# Editing a minibinder against a Frankia polyketide cyclase

The surface this binder covers on its target, a polyketide cyclase from Frankia, is the exposed edge of a β-strand, together with a tyrosine just beyond it and a neighbouring helix rich in arginine. A strand edge offers backbone hydrogen bonds to any strand that lines up beside it. The starting design, a 94-residue minibinder, pairs its first strand with that edge and sets its first helix against the target's helix.

Target sequence: MNSETAILVEDITTRVQRAIRVGDYPAIVGLHGERTLILSDYDYLTNWVTSLDFEIRAAAKAQVNTTHRWVFAVAQVWHDDGDTIQARPLFTGPLQPGETETIHWMSCDADDGIDYGRVQFARRPDGEPVFDDAEYFACPMDAGNRLPGAAMHRLLTAGIPDLATAIQQRPRMAAINNPG

Starting binder sequence: SNSDNPSGVESIEIELPGDDTVVEIEGSFSKKTFPNLAKVIYRELQDVLSDEQLEKIIEFLQDKFDQGLNIALFIIIVIDGELFLAAILSDDSN

This is the structural model for those sequences.
């Protein structure tokens, strides 16, 4: 991971931390390309459909911006059962024994590829979050899980020539929410 | 939209850095959500805009909400240091 990507990881995870300190849980993406863009979605953690909608919109913005580096970050719930680490969105249920709150981040750089990491945090008795230092690892998460940023990455790498037009032609996400 | 969303914010887009700055804030904003919306604006833009610019933004929004207007999209544009503000109103203006 190059220094420019590390700076962007720090910036985006800091923005997520600021939001969490006041009880907000946006997904935040930073894009470096023709311009620097920061996209925050406060509906991301409502359900799987709103999560996907944001990642599609972020991919469209990244394509128009000719983006060569991006970082996607959002809070998740992590469970370490000794053999594997599993991640789930906060909206799937309250914390269970053995689960921790964690900021998940994913970076993609045109030269250095994909990196993953986290910022673990715990809460004081009054609810105030205390954040650990960022952890960096190149371990791919389980492909069967819906990792934050994975849909964005797939859309950008699939070579869709006009994501903005494709998004405008899709049905509204409200219709998809009915089956879930 | 979400009854548990006290700020009314659904999304924010910030274009940085450059001669021009564009911020778009989408959501459901009213007098009720305004105190929390103001906190989000300060938090998201404190490193982008000056304190003077932020104060003008809050005054603009306060004036719209004092008129009983509701906002669906708020746009902040800075061109050559000049601040321009626009609000796209909701149909639920009360």
């Amino acid at each position: 991971m190059n220094s420019e990507t590390a700076i962007l990881v720090e910036d985006i995870t800091t923005r997520v931390q600021r939001a969490i300190r006041v009880g907000d849980y946006p997904a935040i993406v930073g894009l470096h390309g023709e311009r620097t863009l920061i996209l925050s979605d406060y509906d991301y953690l409502t359900n799987w459909v709103t999560s996907l909608d944001f990642e599609i919109r972020a991919a469209a913005k990244a394509q128009v911006n000719t983006t060569h580096r991006w970082v996607f970050a959002v809070a998740q719930v992590w469970h370490d059962d000794g053999d594997t680490i599993q991640a789930r969105p906060l909206f799937t249920g309250p914390l269970q024994p053995g689960e921790t709150e964690t900021i998940h981040w994913m970076s993609c750089d045109a030269d250095d590829g994909i990196d993953y990491g986290r910022v673990q945090f715990a809460r004081r008795p009054d609810g105030e979050p205390v954040f650990d230092d960022a952890e960096y690892f190149a371990c791919p998460m389980d492909a069967g899980n819906r990792l934050p940023g994975a849909a964005m990455h797939r859309l950008l790498t699939a070579g869709i020539p006009d994501l903005a037009t494709a998004i405008q032609q899709r049905p509204r996400m409200a219709a998809i929410n009915n089956p879930g | 939209s979400n009854s548990d969303n006290p700020s009314g914010v659904e999304s924010i887009e910030i274009e940085l850095p450059g001669d021009d700055t564009v911020v778009e804030i989408e959501g459901s904003f009213s007098k009720k959500t305004f105190p929390n919306l103001a906190k989000v604006i300060y938090r998201e833009l404190q490193d982008v805009l000056s304190d003077e610019q932020l104060e003008k933004i809050i005054e603009f929004l306060q004036d719209k909400f004092d008129q009983g207007l509701n906002i669906a999209l708020f746009i902040i544009i800075v061109i050559d240091g000049e601040l321009f503000l626009a609000a796209i109103l909701s149909d639920d203006s009360n």

Every structure and every effect on binding described here is computed, not measured. Each candidate is made from the running best, initially the starting design, and compared with it.

Candidate 1. Binder Ile14 and Leu16 make backbone hydrogen bonds to target Ile38 and Thr36, and Leu16 rests against both. What happens on changing isoleucine 14 to glutamate and leucine 16 to aspartate? Result: Predicted affinity falls sharply, and the binder can no longer be placed reliably. Two carboxylates are probably costly to bury beside a nonpolar side chain, and aspartate is also a poor strand former.

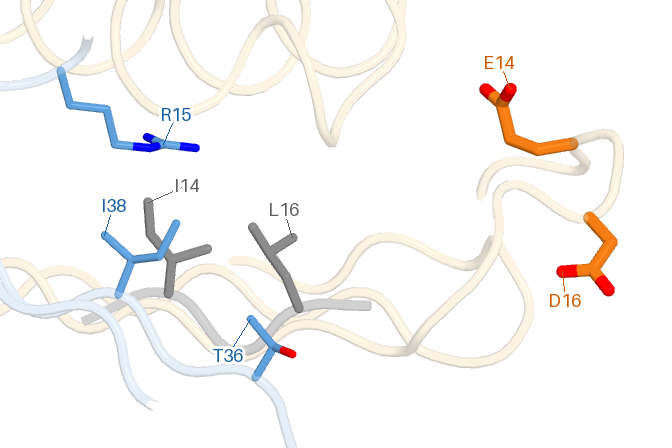
Isoleucine 14 to glutamate and leucine 16 to aspartate are overlaid on the earlier pose, with old side chains gray, new ones orange, and target Arg15, Thr36 and Ile38 blue. Each close-up shows one of several predicted models, with close polar atoms joined by dashes; the description keeps to bonds found in a majority of the models.

Candidate 2. Binder Glu10 pairs with the backbone of target Tyr42 and lies near the like charge of target Asp43, while binder Ile14 pairs with target Ile38. How does the design fare with glutamate 10 to isoleucine and isoleucine 14 to valine? Result: It is a far poorer predicted binder. It docks differently, and neither edited residue keeps a steady contact. Position 10 may prefer a polar side chain, though the two edits cannot be separated here.

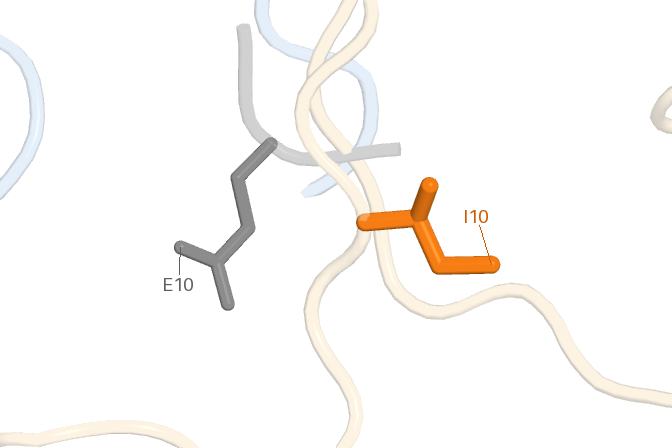
Glutamate 10 to isoleucine is shown with the old binder overlaid on the new pose and no target residue near enough to draw.

Candidate 3. Binder Gly18 grazes target Arg35, and binder Asp20 has a backbone hydrogen bond to it. What follows from glycine 18 to tryptophan and aspartate 20 to tyrosine? Result: The candidate is predicted to bind far worse, with no dependable docking. Glycine and aspartate both suit turns, so two large rings may distort the link between the binder's first two strands.

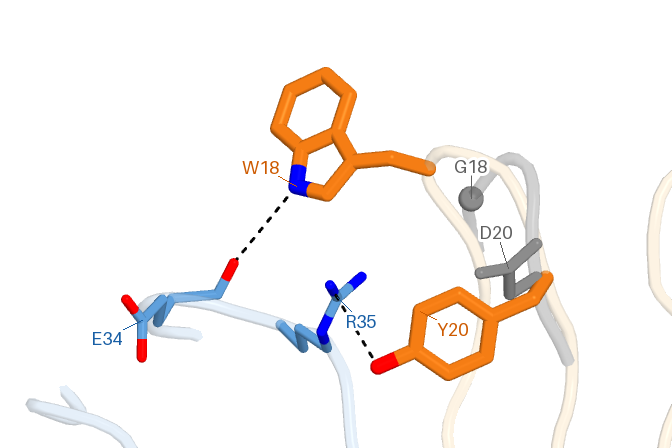
Glycine 18 to tryptophan and aspartate 20 to tyrosine appear beside target Glu34 and Arg35.

Candidate 4. Binder Ser11 brushes target Ser40 and Asp41. In the binder's helix, Arg43 lies against target Arg18, Ala19 and Val22, with a salt bridge to target Asp24 and a hydrogen bond to target Tyr42. What do serine 11 to valine and arginine 43 to alanine do? Result: Predicted affinity is lower. The binder sits differently, Val11 has no lasting contact, and Ala43 reaches only target Arg18. Either edit could have moved it.

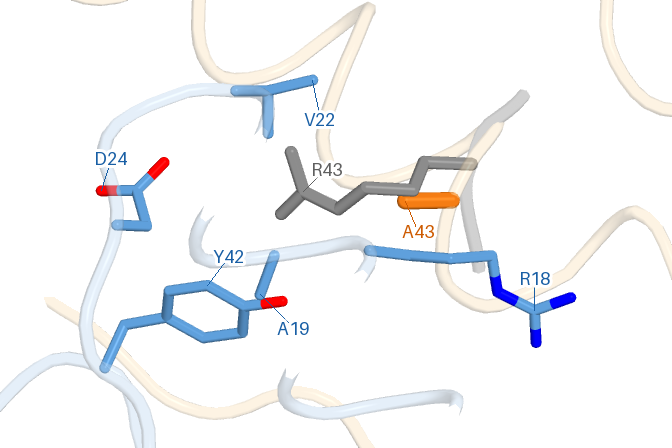
Arginine 43 to alanine is shown with target Arg18, Ala19, Val22, Asp24 and Tyr42.

Candidate 5. Binder Val40 lightly meets target Asp24 and Tyr42, while binder Glu44 bonds to target Arg15 and Tyr42. What should we expect from valine 40 to glutamate and glutamate 44 to aspartate? Result: The pair is predicted to be strongly deleterious, and no trustworthy complex emerges. Glu40 would put a charge beside the target's tyrosine ring and acidic Asp24, and Asp44 may be too short to reach the old partners.

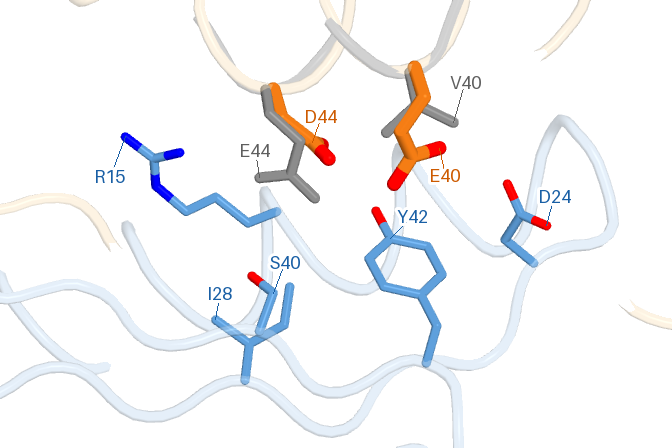
Valine 40 to glutamate and glutamate 44 to aspartate are overlaid on the earlier pose near target Arg15, Asp24 and Tyr42.

Candidate 6. In the binder's loops, Val9 leans on target Tyr42 and Asp47 forms a salt bridge with target Arg18. What comes of valine 9 to tryptophan and aspartate 47 to tryptophan? Result: Predicted affinity is far lower, and the binder's placement is uncertain. Tryptophan may fit poorly where valine sat, or position 47 may need a polar group facing the arginine.

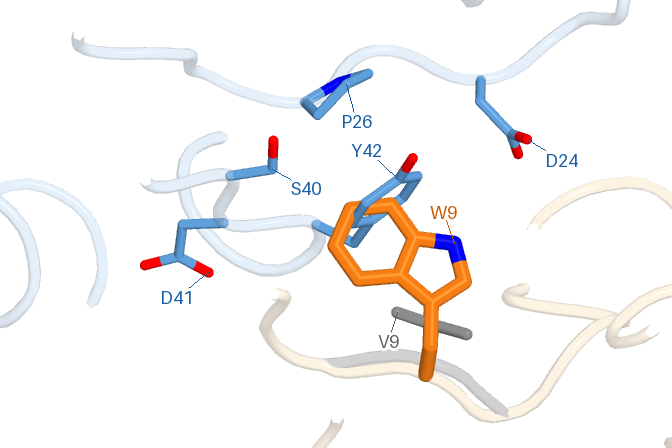
Valine 9 to tryptophan is overlaid on the earlier pose near target Asp24, Pro26 and Tyr42.

Candidate 7. Binder Leu16 touches target Thr36 and Ile38, and binder Asp47 pairs with target Arg18. How about leucine 16 to tryptophan with aspartate 47 to asparagine? Result: This is a much poorer predicted binder, without a reliable position on the target. The largest side chain may crowd the paired strands, although a cost from asparagine cannot be excluded.

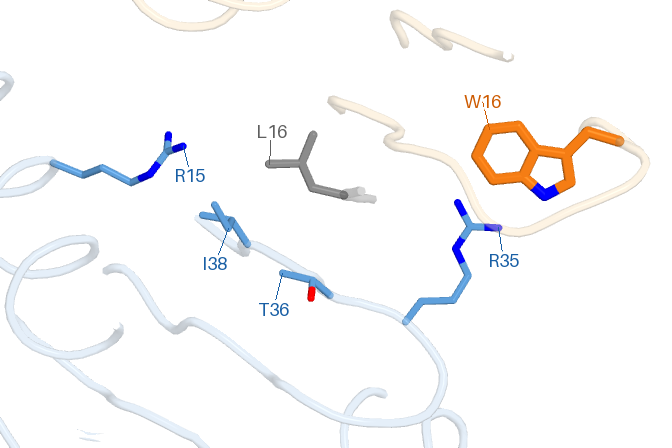
Leucine 16 to tryptophan is overlaid on the earlier pose among target Arg15, Arg35, Thr36 and Ile38.

Candidate 8. Binder Val9 and Glu44 both contact target Tyr42, and Glu44 also bridges to target Arg15. What is the effect of valine 9 to glutamate and glutamate 44 to glutamine? Result: Predicted affinity falls steeply, and no convincing binding mode is found. The edits replace a nonpolar neighbour of the tyrosine with a charge and neutralize its hydrogen-bond partner, and either change could be responsible.

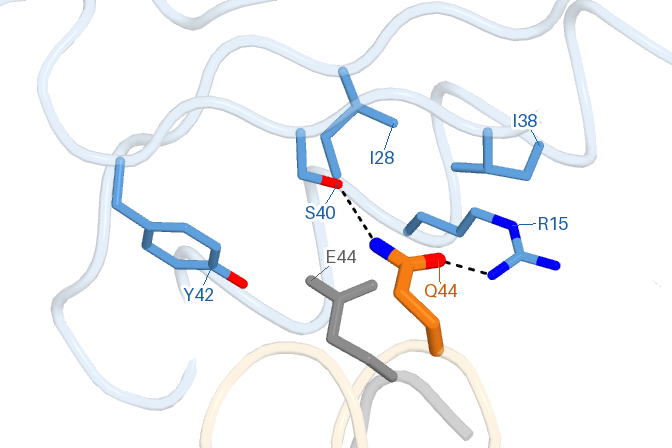
Glutamate 44 to glutamine is shown with target Arg15, Ser40 and Tyr42.

Candidate 9. Binder Asn2 has no steady target contact, whereas binder Leu16 sits against target Thr36 and Ile38. Where do asparagine 2 to glutamine and leucine 16 to glutamine lead? Result: The candidate is predicted to bind much worse, so the starting design remains the running best. Gln16 keeps the backbone pairing with target Thr36 but loses the packing. The binder shifts, and its Glu44 loses the salt bridge to target Arg15. Position 16 probably needs a nonpolar side chain.

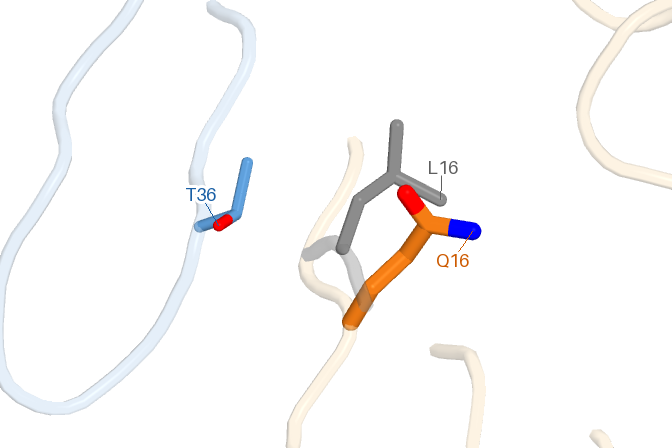
Leucine 16 to glutamine appears beside target Thr36, with the old binder overlaid on the new pose.

Candidate 10. Binder Asp4 makes no lasting contact, and binder Pro17 ends the first strand against target Thr36. What happens with aspartate 4 to phenylalanine and proline 17 to aspartate? Result: Predicted affinity rises, and both edits enter the running best. Phe4 stays off the target, while Asp17 forms a salt bridge with target Arg35. Binder Glu44 gains a hydrogen bond to target Ser40, although binder Leu16 and Asp20 let go of target Ile38 and Arg35, respectively. The gain need not come from the salt bridge, since removing proline may itself relax the strand.

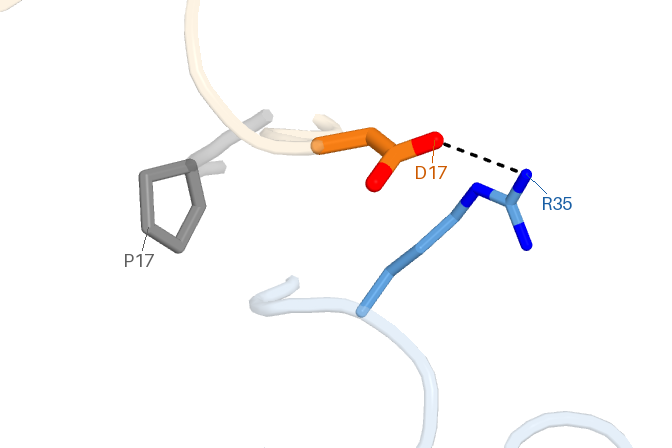
Proline 17 to aspartate appears beside target Arg35, with the old binder overlaid on the new pose.

Candidate 11. Binder Glu13 lies over target Leu39 and bridges to target Lys61, while binder Leu89, in the fourth strand, has no steady contact. What do glutamate 13 to aspartate and leucine 89 to proline bring? Result: This better predicted binder becomes the running best. Asp13 still meets target Leu39 and now bridges to target Arg57. The shorter side chain may fit better, but the contacts cannot tell us what Pro89 contributes.

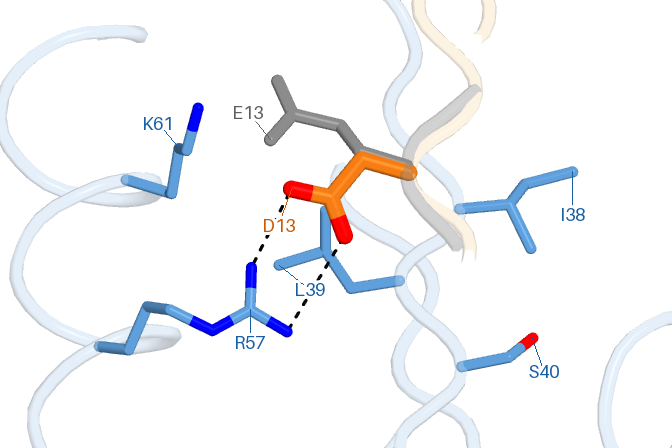
Glutamate 13 to aspartate is shown with target Leu39, Arg57 and Lys61.

Candidate 12. Binder Ser11 skims target Ser40, Asp41 and Arg57, and binder Arg43 still lies along the target's helix, bonded to target Asp24 and Tyr42. How do serine 11 to alanine and arginine 43 to phenylalanine fare? Result: They are predicted to be deleterious and are dropped. Ala11 makes only glancing contacts. Phe43 covers target Arg18, Ala19, Val22 and Tyr42 but makes neither polar bond. A bulky group without those bonds may fit poorly, or serine may matter more than its contacts suggest.

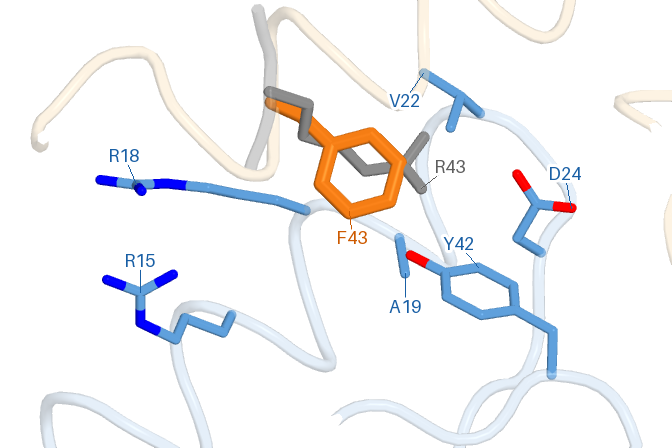
Arginine 43 to phenylalanine is shown with target Arg18, Ala19, Val22, Asp24 and Tyr42.

Candidate 13. Binder Glu10 now has only its backbone pairing with target Tyr42, and binder Arg43 retains its contacts with the target's helix, Asp24 and Tyr42. What about glutamate 10 to lysine and arginine 43 to alanine? Result: Predicted affinity is higher, and both edits are carried forward. Lys10 keeps the pairing, and Ala43 touches target Arg18 and makes a backbone hydrogen bond to it. Binder Lys39, Val40 and Gln46 now settle against target Val22, Tyr42 and Arg18, respectively. Alanine may let the helix sit closer, and lysine may suit the acidic target loop nearby. Candidate 4 also carries Ala43, so its value seems to depend on the accompanying edits.

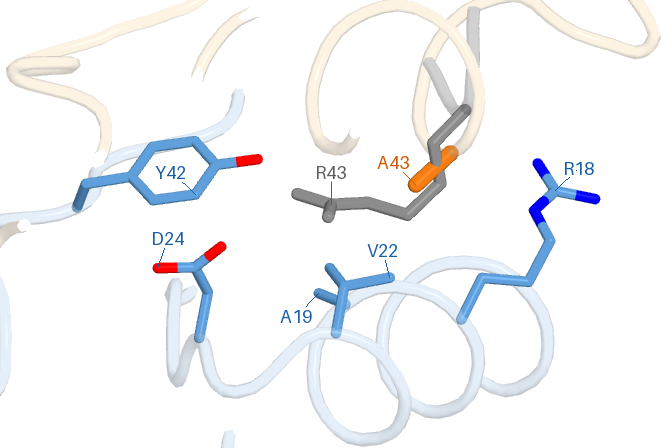
Arginine 43 to alanine appears among target Arg18, Ala19, Val22, Asp24 and Tyr42.

Candidate 14. Binder Asp17 bridges to target Arg35, and binder Asp47 bridges to target Arg15 and Arg18 while lying near target Asp11. What follows from aspartate 17 to leucine and aspartate 47 to serine? Result: The pair is predicted to be neutral, and the running best stands. Leu17 rests on target Arg35, and Ser47 hydrogen-bonds to target Arg15 and Arg18. The salt bridges appear replaceable, perhaps because water already weakens them and serine avoids repelling target Asp11.

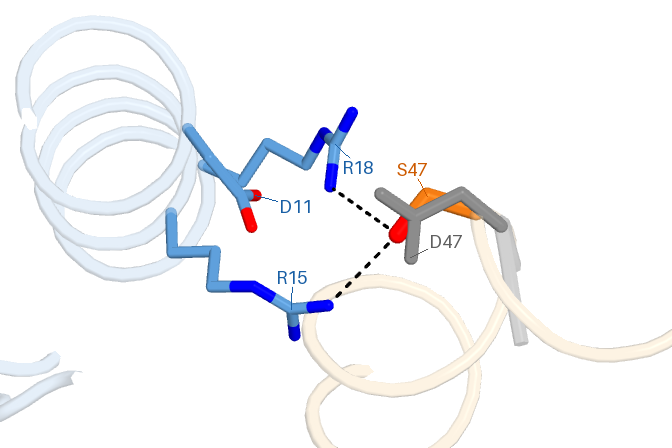
Aspartate 47 to serine is shown with target Asp11, Arg15 and Arg18.

Candidate 15. Binder Val9 and Val40 both lie against target Tyr42. What comes of valine 9 to tryptophan and valine 40 to lysine? Result: The candidate is predicted to bind far worse and is set aside. Trp9 still touches the tyrosine, while Lys40 leaves it for a salt bridge with target Asp24. That new bridge apparently cannot make up for disturbing the small nonpolar side chains around the ring, a reading that also fits candidates 5, 6 and 8.

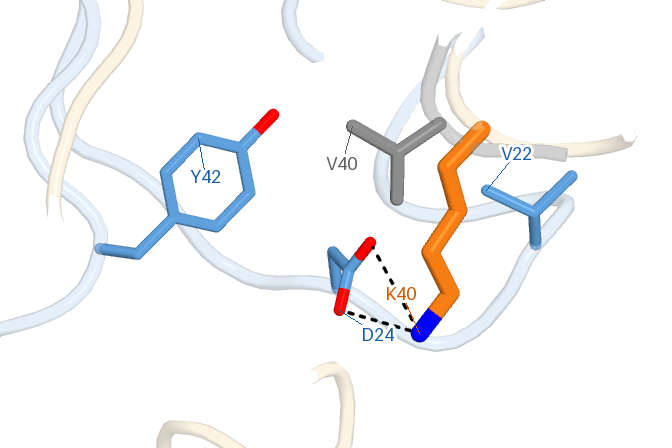
Valine 40 to lysine is shown with target Val22, Asp24 and Tyr42.

Candidate 16. Binder Ile14 pairs with and leans on target Ile38, while binder Glu15 touches target Leu37 and bridges to target Arg35. What do isoleucine 14 to valine and glutamate 15 to isoleucine do? Result: Predicted affinity is about the same, and neither edit is kept. Val14 retains only the backbone pairing, and Ile15 only the contact with target Leu37. Both residues favor strands, which may be enough here. In hindsight, Ile10 is the likelier cause of the loss in candidate 2.

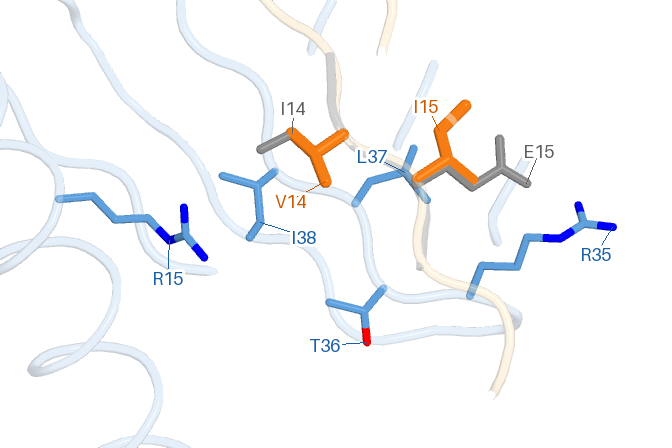
Isoleucine 14 to valine and glutamate 15 to isoleucine appear with target Arg35, Leu37 and Ile38.

Candidate 17. Binder Asp13 and Asp17 form salt bridges with target Arg57 and Arg35, respectively. What should we expect from aspartate 13 to asparagine and aspartate 17 to arginine? Result: The candidate is predicted to bind about as well, leaving the running best in place. Both bridges disappear, but Asn13 stays on target Leu39 and Arg17 lies against target Arg35 despite the like charge. The gains in candidates 10 and 11 therefore probably owe little to these charges.

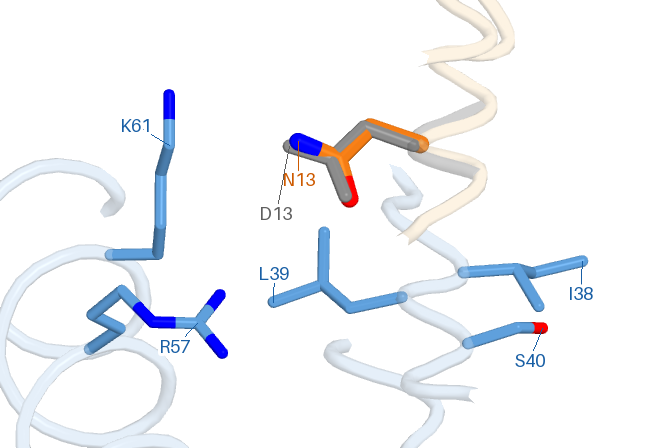
Aspartate 13 to asparagine is shown with target Leu39, Arg57 and Lys61.

Candidate 18. Binder Leu16 pairs with and touches target Thr36, and binder Lys39 rests on target Val22. How does the design respond to leucine 16 to phenylalanine and lysine 39 to asparagine? Result: Predicted affinity is essentially unchanged, and the edits are not adopted. Phe16 keeps the old contacts and also reaches target Ile38, while Asn39 still meets target Val22. Position 16 seems to accept a nonpolar ring smaller than tryptophan's.

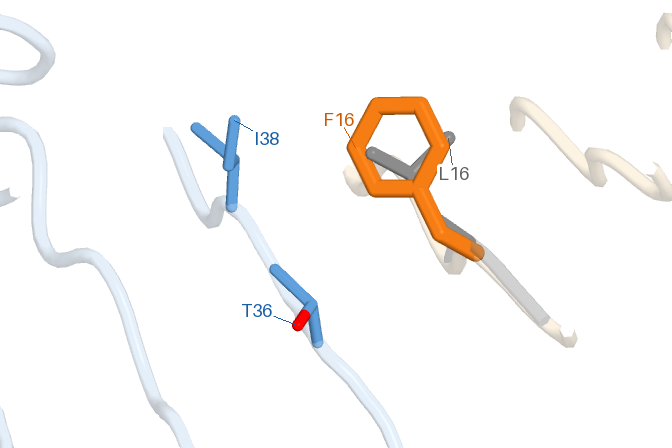
Leucine 16 to phenylalanine is shown with target Thr36 and Ile38.

The best design overall is candidate 13, which is predicted to bind far better than the start and has a confidently modelled interface. It carries aspartate 4 to phenylalanine, glutamate 10 to lysine, glutamate 13 to aspartate, proline 17 to aspartate, arginine 43 to alanine and leucine 89 to proline.

Final binder sequence: SNSFNPSGVKSIDIELDGDDTVVEIEGSFSKKTFPNLAKVIYAELQDVLSDEQLEKIIEFLQDKFDQGLNIALFIIIVIDGELFLAAIPSDDSN

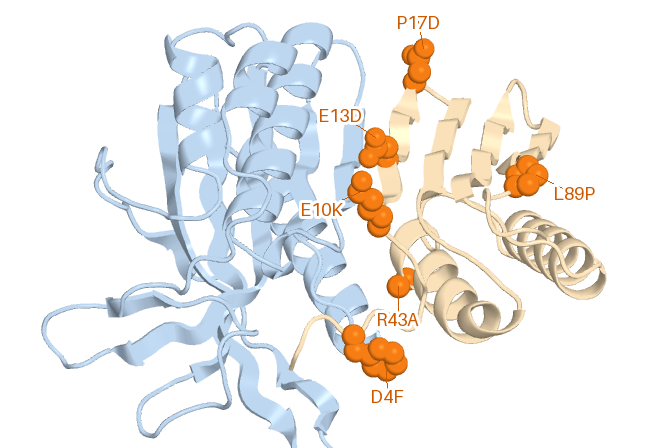
The whole final complex shows the target in pale blue and the binder in pale orange, with side chains that differ from the start as orange spheres.

What, then, does this target want from a binder? Because the edits come in pairs, preferences at single positions are inferences. The predictions favor a strand whose positions 10, 12, 14 and 16 pair with the backbone of target Tyr42, Ser40, Ile38 and Thr36. Along that binder strand they favor a long polar residue such as lysine at 10, aspartate or asparagine at 13, isoleucine or valine at 14, and leucine or phenylalanine at 16. Position 17 accepts very different replacements for proline.

Around target Tyr42, the predictions favor keeping binder Val9, Val40 and Glu44. Facing the target's helix, they favor alanine at binder position 43, at least alongside Lys10, and aspartate or serine at 47. They disfavor charge at binder positions 9, 14 and 40, polar residues at 16, tryptophan at 9 or 16, and large rings at 18 and 20 together. Several salt bridges can be given up at little predicted cost, so strand pairing and a close fit around the tyrosine appear to come first.